Reshaping a nanobody against a YolD-like protein

A phenylalanine juts from a helix in the middle of this binding site, with a histidine one turn further along. The target is a YolD-like family protein from Staphylococcus warneri, possibly a single domain of it, and the binder is a 126-residue nanobody. All structures and effects on binding described here come from computation, not from experiment.

Target sequence: MLSDDQLSDLNFRLHQSLQLNQPVVVQYYDDGYFKSIELNIERIDAITFEVEGYPSHFSDKFKLSLLDIVRISPT

Starting nanobody: DVQLVESGGGLVQAGGSLRLSCAASGFTFSDYAMYWGRQAPGKGREWVSGISRNGQSTAYASSVKGRFTISRDNAKNTLYLQMNNLKPEDTALYYCVKLKDRYSWTANGGDDYAYWGQGTQVTVSS

Predicted structure:
Amino acid sequence: MLSDDQLSDLNFRLHQSLQLNQPVVVQYYDDGYFKSIELNIERIDAITFEVEGYPSHFSDKFKLSLLDIVRISPT
Amino acid sequence: DVQLVESGGGLVQAGGSLRLSCAASGFTFSDYAMYWGRQAPGKGREWVSGISRNGQSTAYASSVKGRFTISRDNAKNTLYLQMNNLKPEDTALYYCVKLKDRYSWTANGGDDYAYWGQGTQVTVSS
Repeated sequence: MLSDDQLSDLNFRLHQSLQLNQPVVVQYYDDGYFKSIELNIERIDAITFEVEGYPSHFSDKFKLSLLDIVRISPT
Repeated sequence: DVQLVESGGGLVQAGGSLRLSCAASGFTFSDYAMYWGRQAPGKGREWVSGISRNGQSTAYASSVKGRFTISRDNAKNTLYLQMNNLKPEDTALYYCVKLKDRYSWTANGGDDYAYWGQGTQVTVSS
């Protein structure tokens, strides 16, 4: 379970990527494994908890659940 | 009630510097990340810079990175923006911005998403 400080920092970095159109490194849980991906986050759906972004200018959209995110760091 | 009062704007020549301040009240300032936004004439609002609640993390729009420095003093409930090497395209009304919820992860910013102050005018002449 993430602490209040961890949730606050995660929210700050989501806002950075979303509002400033800047990439961040997302660490997330996927079916028993921790993974990392660099994304420019474009959309967050607060009802479905879905996050969408692009790993690069030429990649397809990448989607994950907010509930699976453990850390967001600057690049 | 949340109040955000910006000051420090003015008229300055290109290459000059200004320091903006935002006095905040009506909420626990140290619990929230804070932001600067701006609106140039005839354009929409844009986000300029942000700072985490304890001041340890910062973020900048690419157009101002390296020239602007955001900081905060939680003991004084004050947010700052040091603006150096100002350019005519920095001319705008500058706003102090607070998100309504510490854990708001909504994708679409707007007036219902955040509190914006009244703004302080920065005008950069060539």

Residues are numbered sequentially along each chain, not by an antibody scheme. At the start, that phenylalanine, target F12, is surrounded by binder A33 and Y35 from CDR1 and S52, S57 and A59 from CDR2. The histidine, target H15, meets binder Y35, framework W47 and CDR3 L99. Binder R53 pairs with target D5, while binder W105 rests on a largely nonpolar patch. Each mutant is built on the best design so far, called the reference, and compared with it. Replacements are always in the binder.

1. L99Y+W105F changes two CDR3 residues. L99 lies against target H15, and W105 covers target L10, N11, L14, I44 and L66. If you make this pair of replacements, predicted binding goes down. The mutant has no reliably modelled position on the target, so its contacts cannot tell us whether the larger side chain at 99 or the smaller one at 105 is responsible.

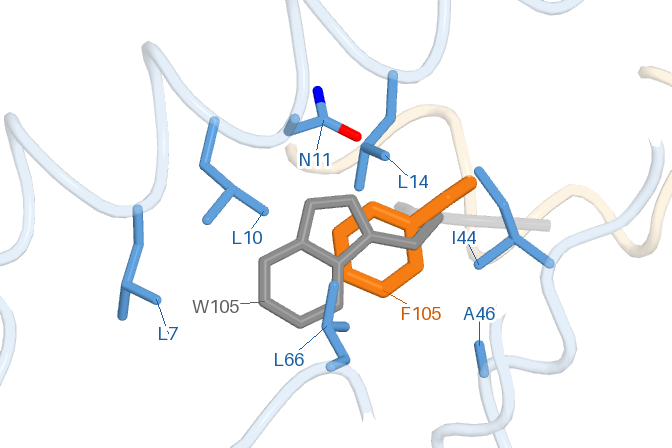
W105F is shown near target L10, N11, L14, I44 and L66, with the old side chain gray, the new one orange and target residues blue. Dashes in these pictures mark polar contacts in a single prediction; the text counts only contacts that most of the models share.

2. G50D+L99Y puts an acid at CDR2 G50, which only grazes target F12, and a tyrosine in place of the leucine on target H15. I'd call it a predicted loser for binding. The model settles on no clear arrangement. A carboxylate might be poorly solvated so close to F12, but G50D is not tested alone.

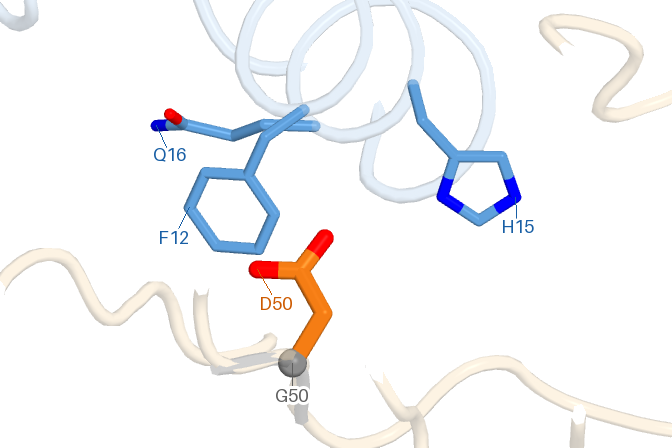
G50D is laid onto the reference's pose, beside target F12, H15 and Q16.

3. L99A+Y103H trims the leucine on target H15 and replaces a CDR3 tyrosine that hydrogen-bonds to target D4 and leans on L7. It may render the binder less potent than the reference, according to the prediction. The new contacts are too uncertain to read. Both replacements remove nonpolar surface, a plausible cost at either position.

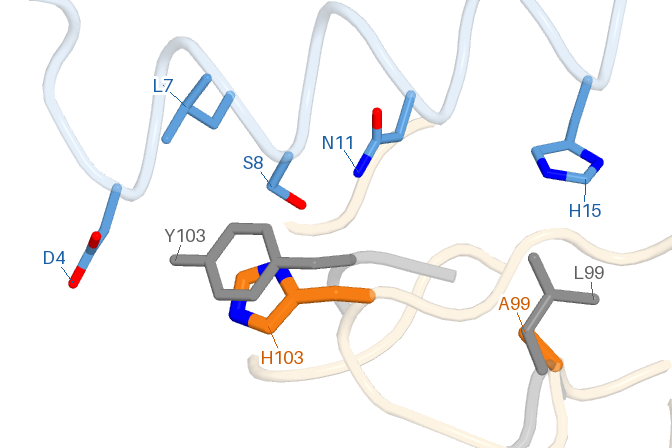
L99A+Y103H is shown with target D4, L7, S8, N11 and H15.

4. S52G+Y113F removes two hydroxyls: CDR2 S52 sits against target F12, and CDR3 Y113 just brushes target H15 and Q19. Make these replacements and computed binding drops. No dependable complex emerges. Glycine could loosen CDR2 while giving up the contact with F12, although Y113F may share the blame.

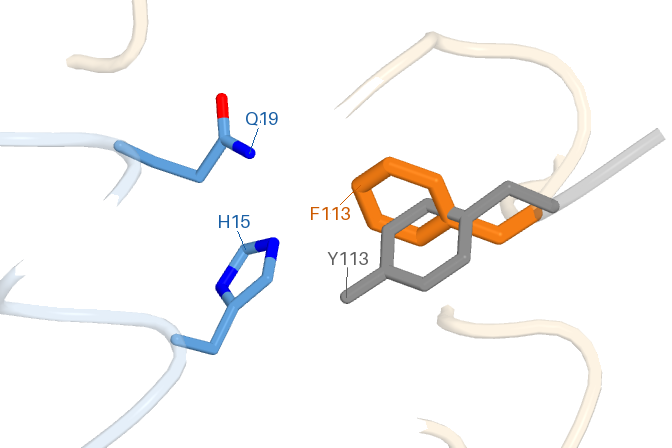
Y113F is shown beside target H15 and Q19.

5. Y35K puts a lysine in place of the CDR1 tyrosine that touches both target F12 and H15. I'd call this a loser for modelled binding. The binder's placement becomes uncertain. A likely reason is that a flexible, charged chain is a poor substitute for a broad ring beside two other rings.

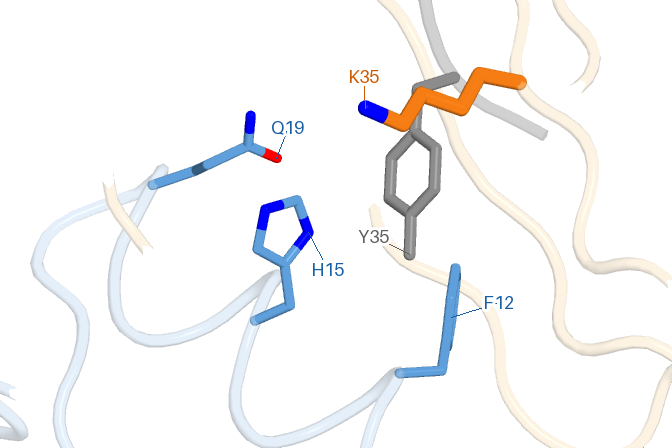
Y35K is shown with target F12, H15 and Q19.

6. A59G+L99F takes away a CDR2 methyl group that meets target F12 and Q16, and makes the residue on target H15 aromatic. The pair may leave the binder less potent in the model. There is no trustworthy geometry to inspect, so lost packing at 59 is only one possible explanation. The starting design is still the reference.

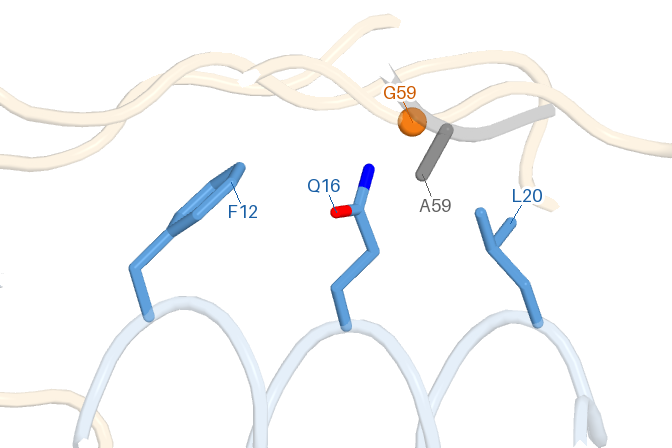
A59G is shown with target F12, Q16 and L20.

7. S104L replaces a CDR3 serine that scarcely reaches target N11. If you make S104L, predicted binding goes up, and this mutant becomes the reference. L104 packs against target L14 and H15, and there is a backbone hydrogen bond to N11. Binder A33 eases off target F12, and binder W105 loses target I44. Covering nonpolar helix surface that serine leaves open probably outweighs those losses.

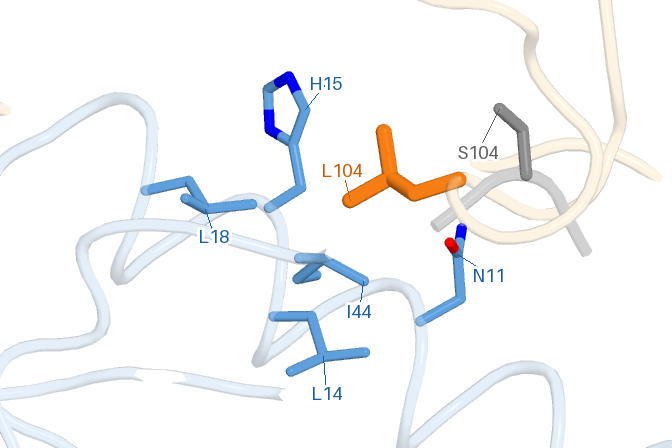
S104L is shown among target N11, L14, H15, L18 and I44.

8. Y35K is now made in the binder carrying L104, where Y35 still rests on target F12 and H15. I'd call it a heavy loser for predicted binding. Again the mutant cannot be placed with confidence. The added CDR3 packing apparently cannot make up for losing the ring at 35.

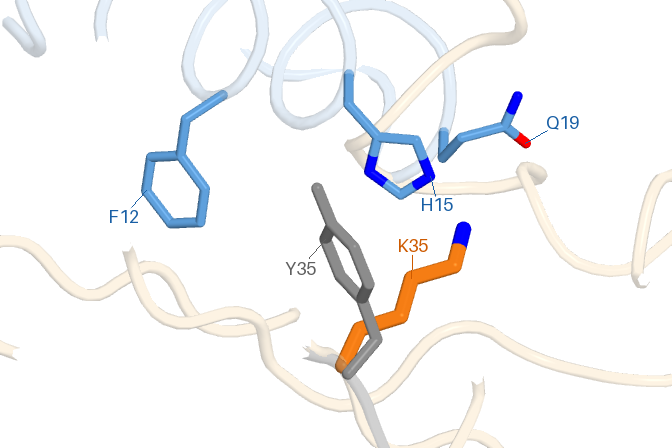
Y35K is laid onto the reference's pose, near target F12, H15 and Q19.

9. A33D+Y103F alters CDR1 A33, now in only glancing contact with target F12, and CDR3 Y103, which lies on target L7 and N11. By the prediction, it may render the binder more potent, and both replacements are carried forward. D33 packs against F12, F103 keeps the tyrosine's contacts, and binder L104 now reaches target I44. The hydroxyl at 103 looks dispensable here, and the longer side chain at 33 may help, but neither replacement can claim the gain alone.

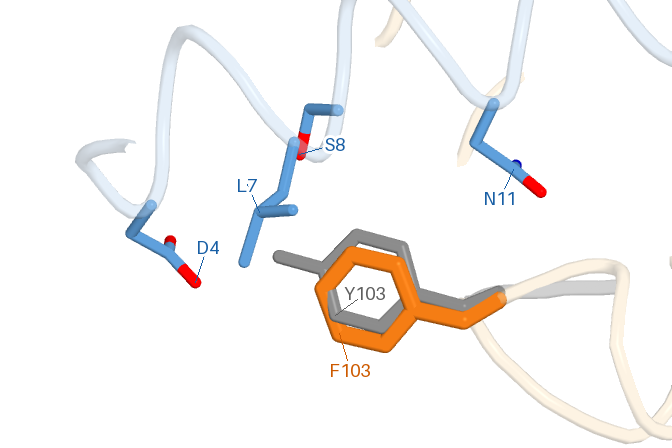
Y103F is shown with target D4, L7, S8 and N11.

10. Y35D swaps the CDR1 ring, which in this reference lies on target H15, for a short acid. Make this replacement and expected binding falls sharply. D35 does hydrogen-bond to H15, but binder W47 loses its hydrogen bond to target Q19. With both charges faring badly at 35, the likely need is for uncharged bulk, which a new hydrogen bond does not replace.

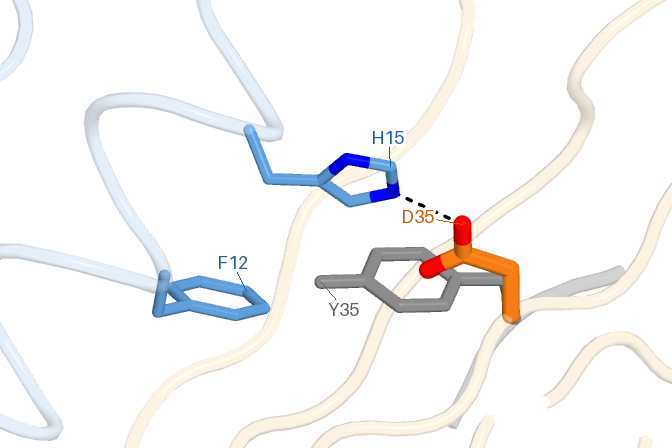
Y35D is shown beside target F12 and H15.

11. R53W replaces the CDR2 arginine that forms salt bridges with target D4 and D5 and both touches and hydrogen-bonds to S8. I'd call it a loser by a wide margin in the computed binding. The model finds no convincing way to seat it. Tryptophan has size but no positive charge, so the loss probably reflects leaving the acidic end of the helix without this partner.

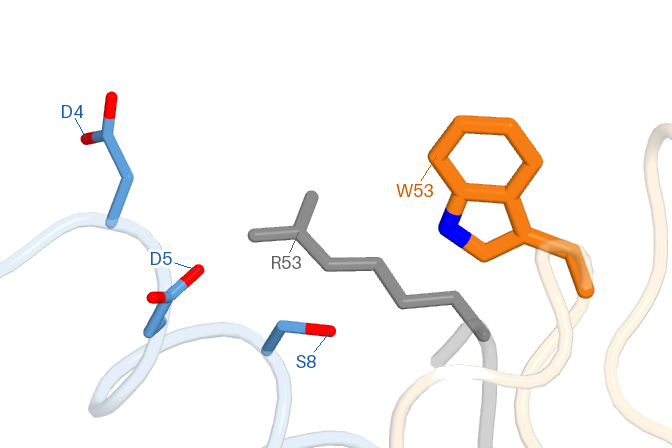
R53W is shown with target D4, D5 and S8.

12. S52W puts the largest side chain where a small CDR2 serine meets target F12. It may render the binder far less potent than the reference, the prediction says. No reliable contacts can be assigned. Pairing two aromatic rings sounds attractive, but other binder residues already flank F12, and an indole probably lacks room.

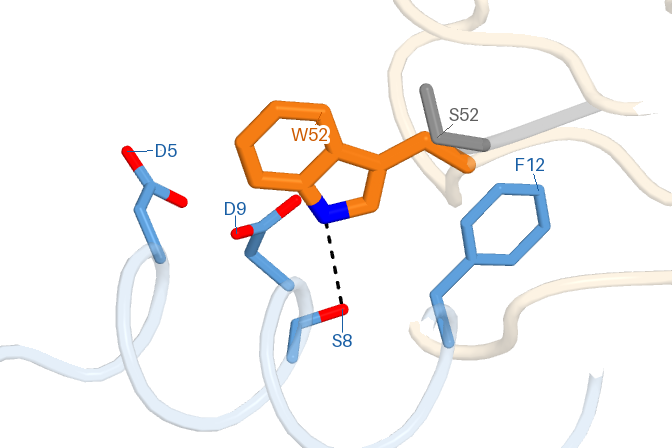
S52W is shown with target D5, S8, D9 and F12.

13. W105F shrinks the CDR3 tryptophan, which at this stage contacts target A46 and L66. If you make W105F, predicted binding stays about where it is, and the reference keeps W105. F105 holds on to L66 only, while binder L104 loses target L14 and I44. The thinner contacts do not explain the level outcome, though it suggests that a smaller ring can serve in this background.

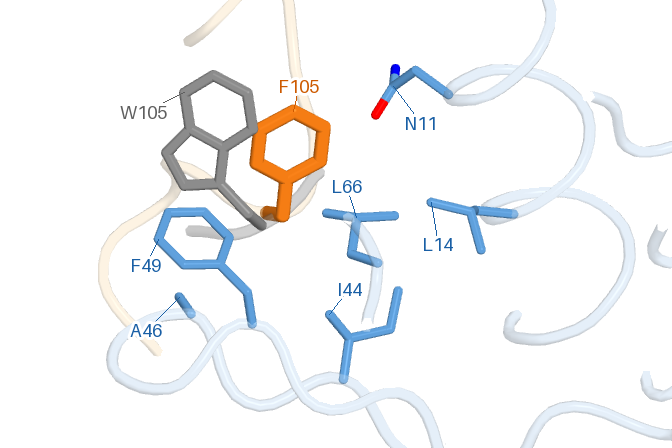
W105F is shown with target N11, L14, I44, A46, F49 and L66.

14. L99R brings a positive charge to the CDR3 position that lies on target H15. I'd call it neutral for modelled binding, and it is not kept. R99 still packs against H15, perhaps because the long stem of arginine can stand in for leucine while its charge stays in water.

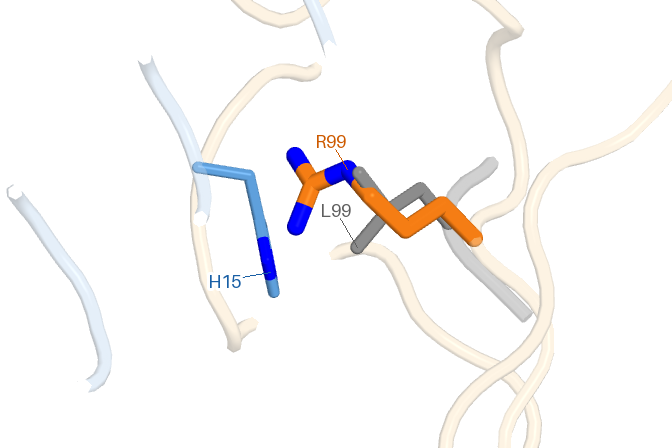
L99R is shown next to target H15.

15. A107L enlarges a CDR3 alanine that touches target L18 in the starting design but has no consistent partner in the reference. It may leave the binder about equally potent, as computed, so A107 stays. L107 finds no lasting contact either, and extra nonpolar surface presumably earns nothing unless it reaches the target.

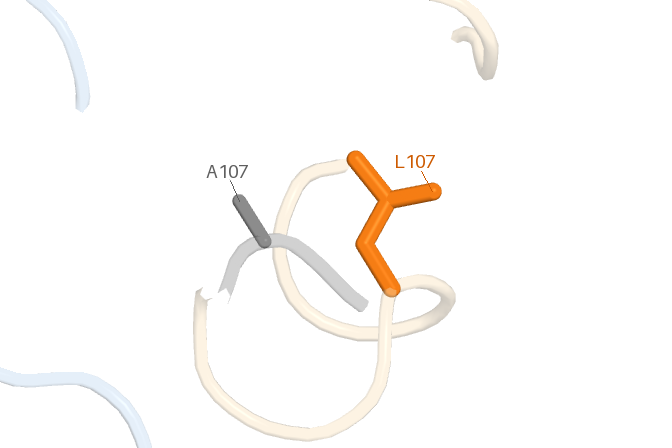
A107L is shown with no target residue close enough to draw.

16. I51L+L99Y changes CDR2 I51, which only skims target F12, and the CDR3 leucine on target H15. Make both and predicted binding rises, giving a new reference. L51 remains marginal to F12, whereas Y99 both packs against H15 and hydrogen-bonds to it. That bond is a plausible contributor, but I51L is not separated from it. L99Y also appears in mutants 1 and 2, a reminder that a losing pair does not condemn each of its members.

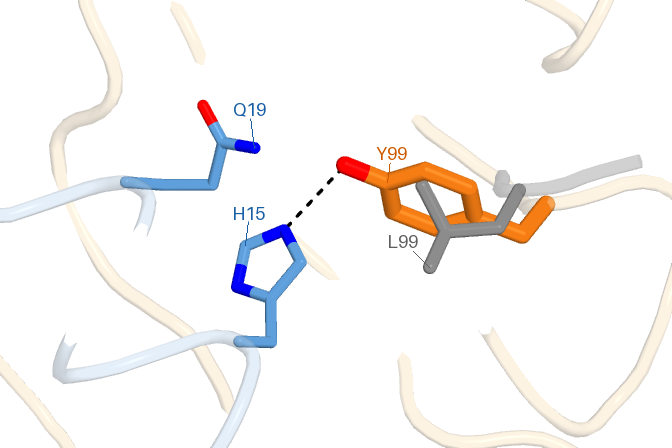
L99Y is shown with target H15 and Q19.

17. D112E+Y113L alters two CDR3 residues, neither in regular contact with the target. I'd call the pair neutral for predicted binding, and the reference is unchanged. E112 and L113 also stay off the interface, which probably explains why a longer acid and a lost ring matter so little.

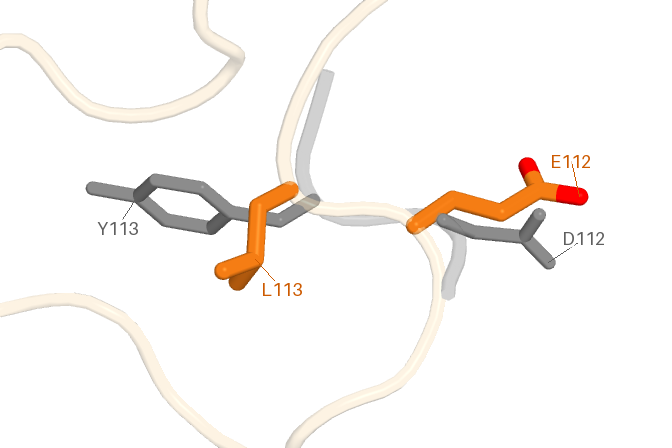
D112E+Y113L is shown with no target residue near enough to draw.

18. S52M+N108R lengthens CDR2 S52, by now only just in reach of target F12, and adds a charge at CDR3 N108, which has no stable target contact. The prediction is that it may render the binder less potent, so it is dropped. M52 packs against target S8, D9 and F12, while R108 finds no partner. Binder F103 gains contact with target S8, but binder R102 loses its hydrogen bond to that serine. Methionine may be crowding a polar spot, although an effect of N108R cannot be excluded.

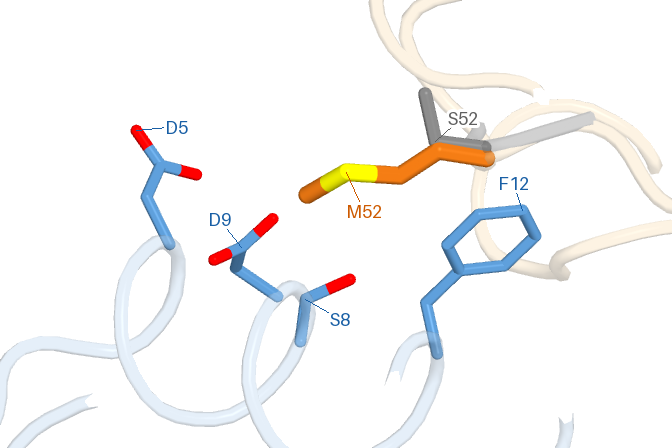
S52M is shown with target D5, S8, D9 and F12.

The best design overall is mutant 16, which carries A33D+I51L+L99Y+Y103F+S104L. It is predicted to bind far better than the starting nanobody, with moderate confidence in the modelled interface.

Final nanobody: DVQLVESGGGLVQAGGSLRLSCAASGFTFSDYDMYWGRQAPGKGREWVSGLSRNGQSTAYASSVKGRFTISRDNAKNTLYLQMNNLKPEDTALYYCVKYKDRFLWTANGGDDYAYWGQGTQVTVSS

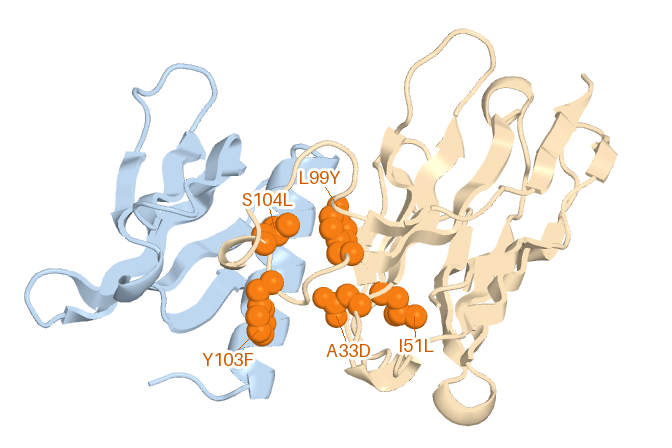
The whole final complex is shown with the target pale blue, the binder pale orange and the side chains that differ from the start as orange spheres.

The predictions favor a binder that follows the changing chemistry along the target helix. At the acidic end they favor positive charge: binder R53 forms salt bridges with target D4 and D5, and binder R102 pairs with D4 and hydrogen-bonds to target S8. Around target F12 they favor compact side chains, with binder D33, S57 and A59 making the contacts. Serine remains the preferred choice at binder 52, where tryptophan does far worse and the pairs containing glycine or methionine also lose.

Around target H15, the favored binder residues are aromatic. Y35 tolerates neither charged replacement tried, and W47 also hydrogen-bonds to target Q19. Position 99 is more forgiving, accepting leucine or arginine, though the best design has a tyrosine that offers both packing and a hydrogen bond. Binder T58 and Y60 add backbone hydrogen bonds to target R13 and Q22.

On the nonpolar patch formed by target L7, L10, L14, I44, F49 and L66, the predictions favor a hydrophobic run in CDR3: F103, L104 and an aromatic ring at 105. Leucine at 104 is the one gain traced to a single replacement. The changes tried at binder 107, 112 and 113, away from the target, offer little. For predicted binding, the things to avoid are a charge at 35, great bulk at 52 and trading the arginine at 53 for an uncharged ring.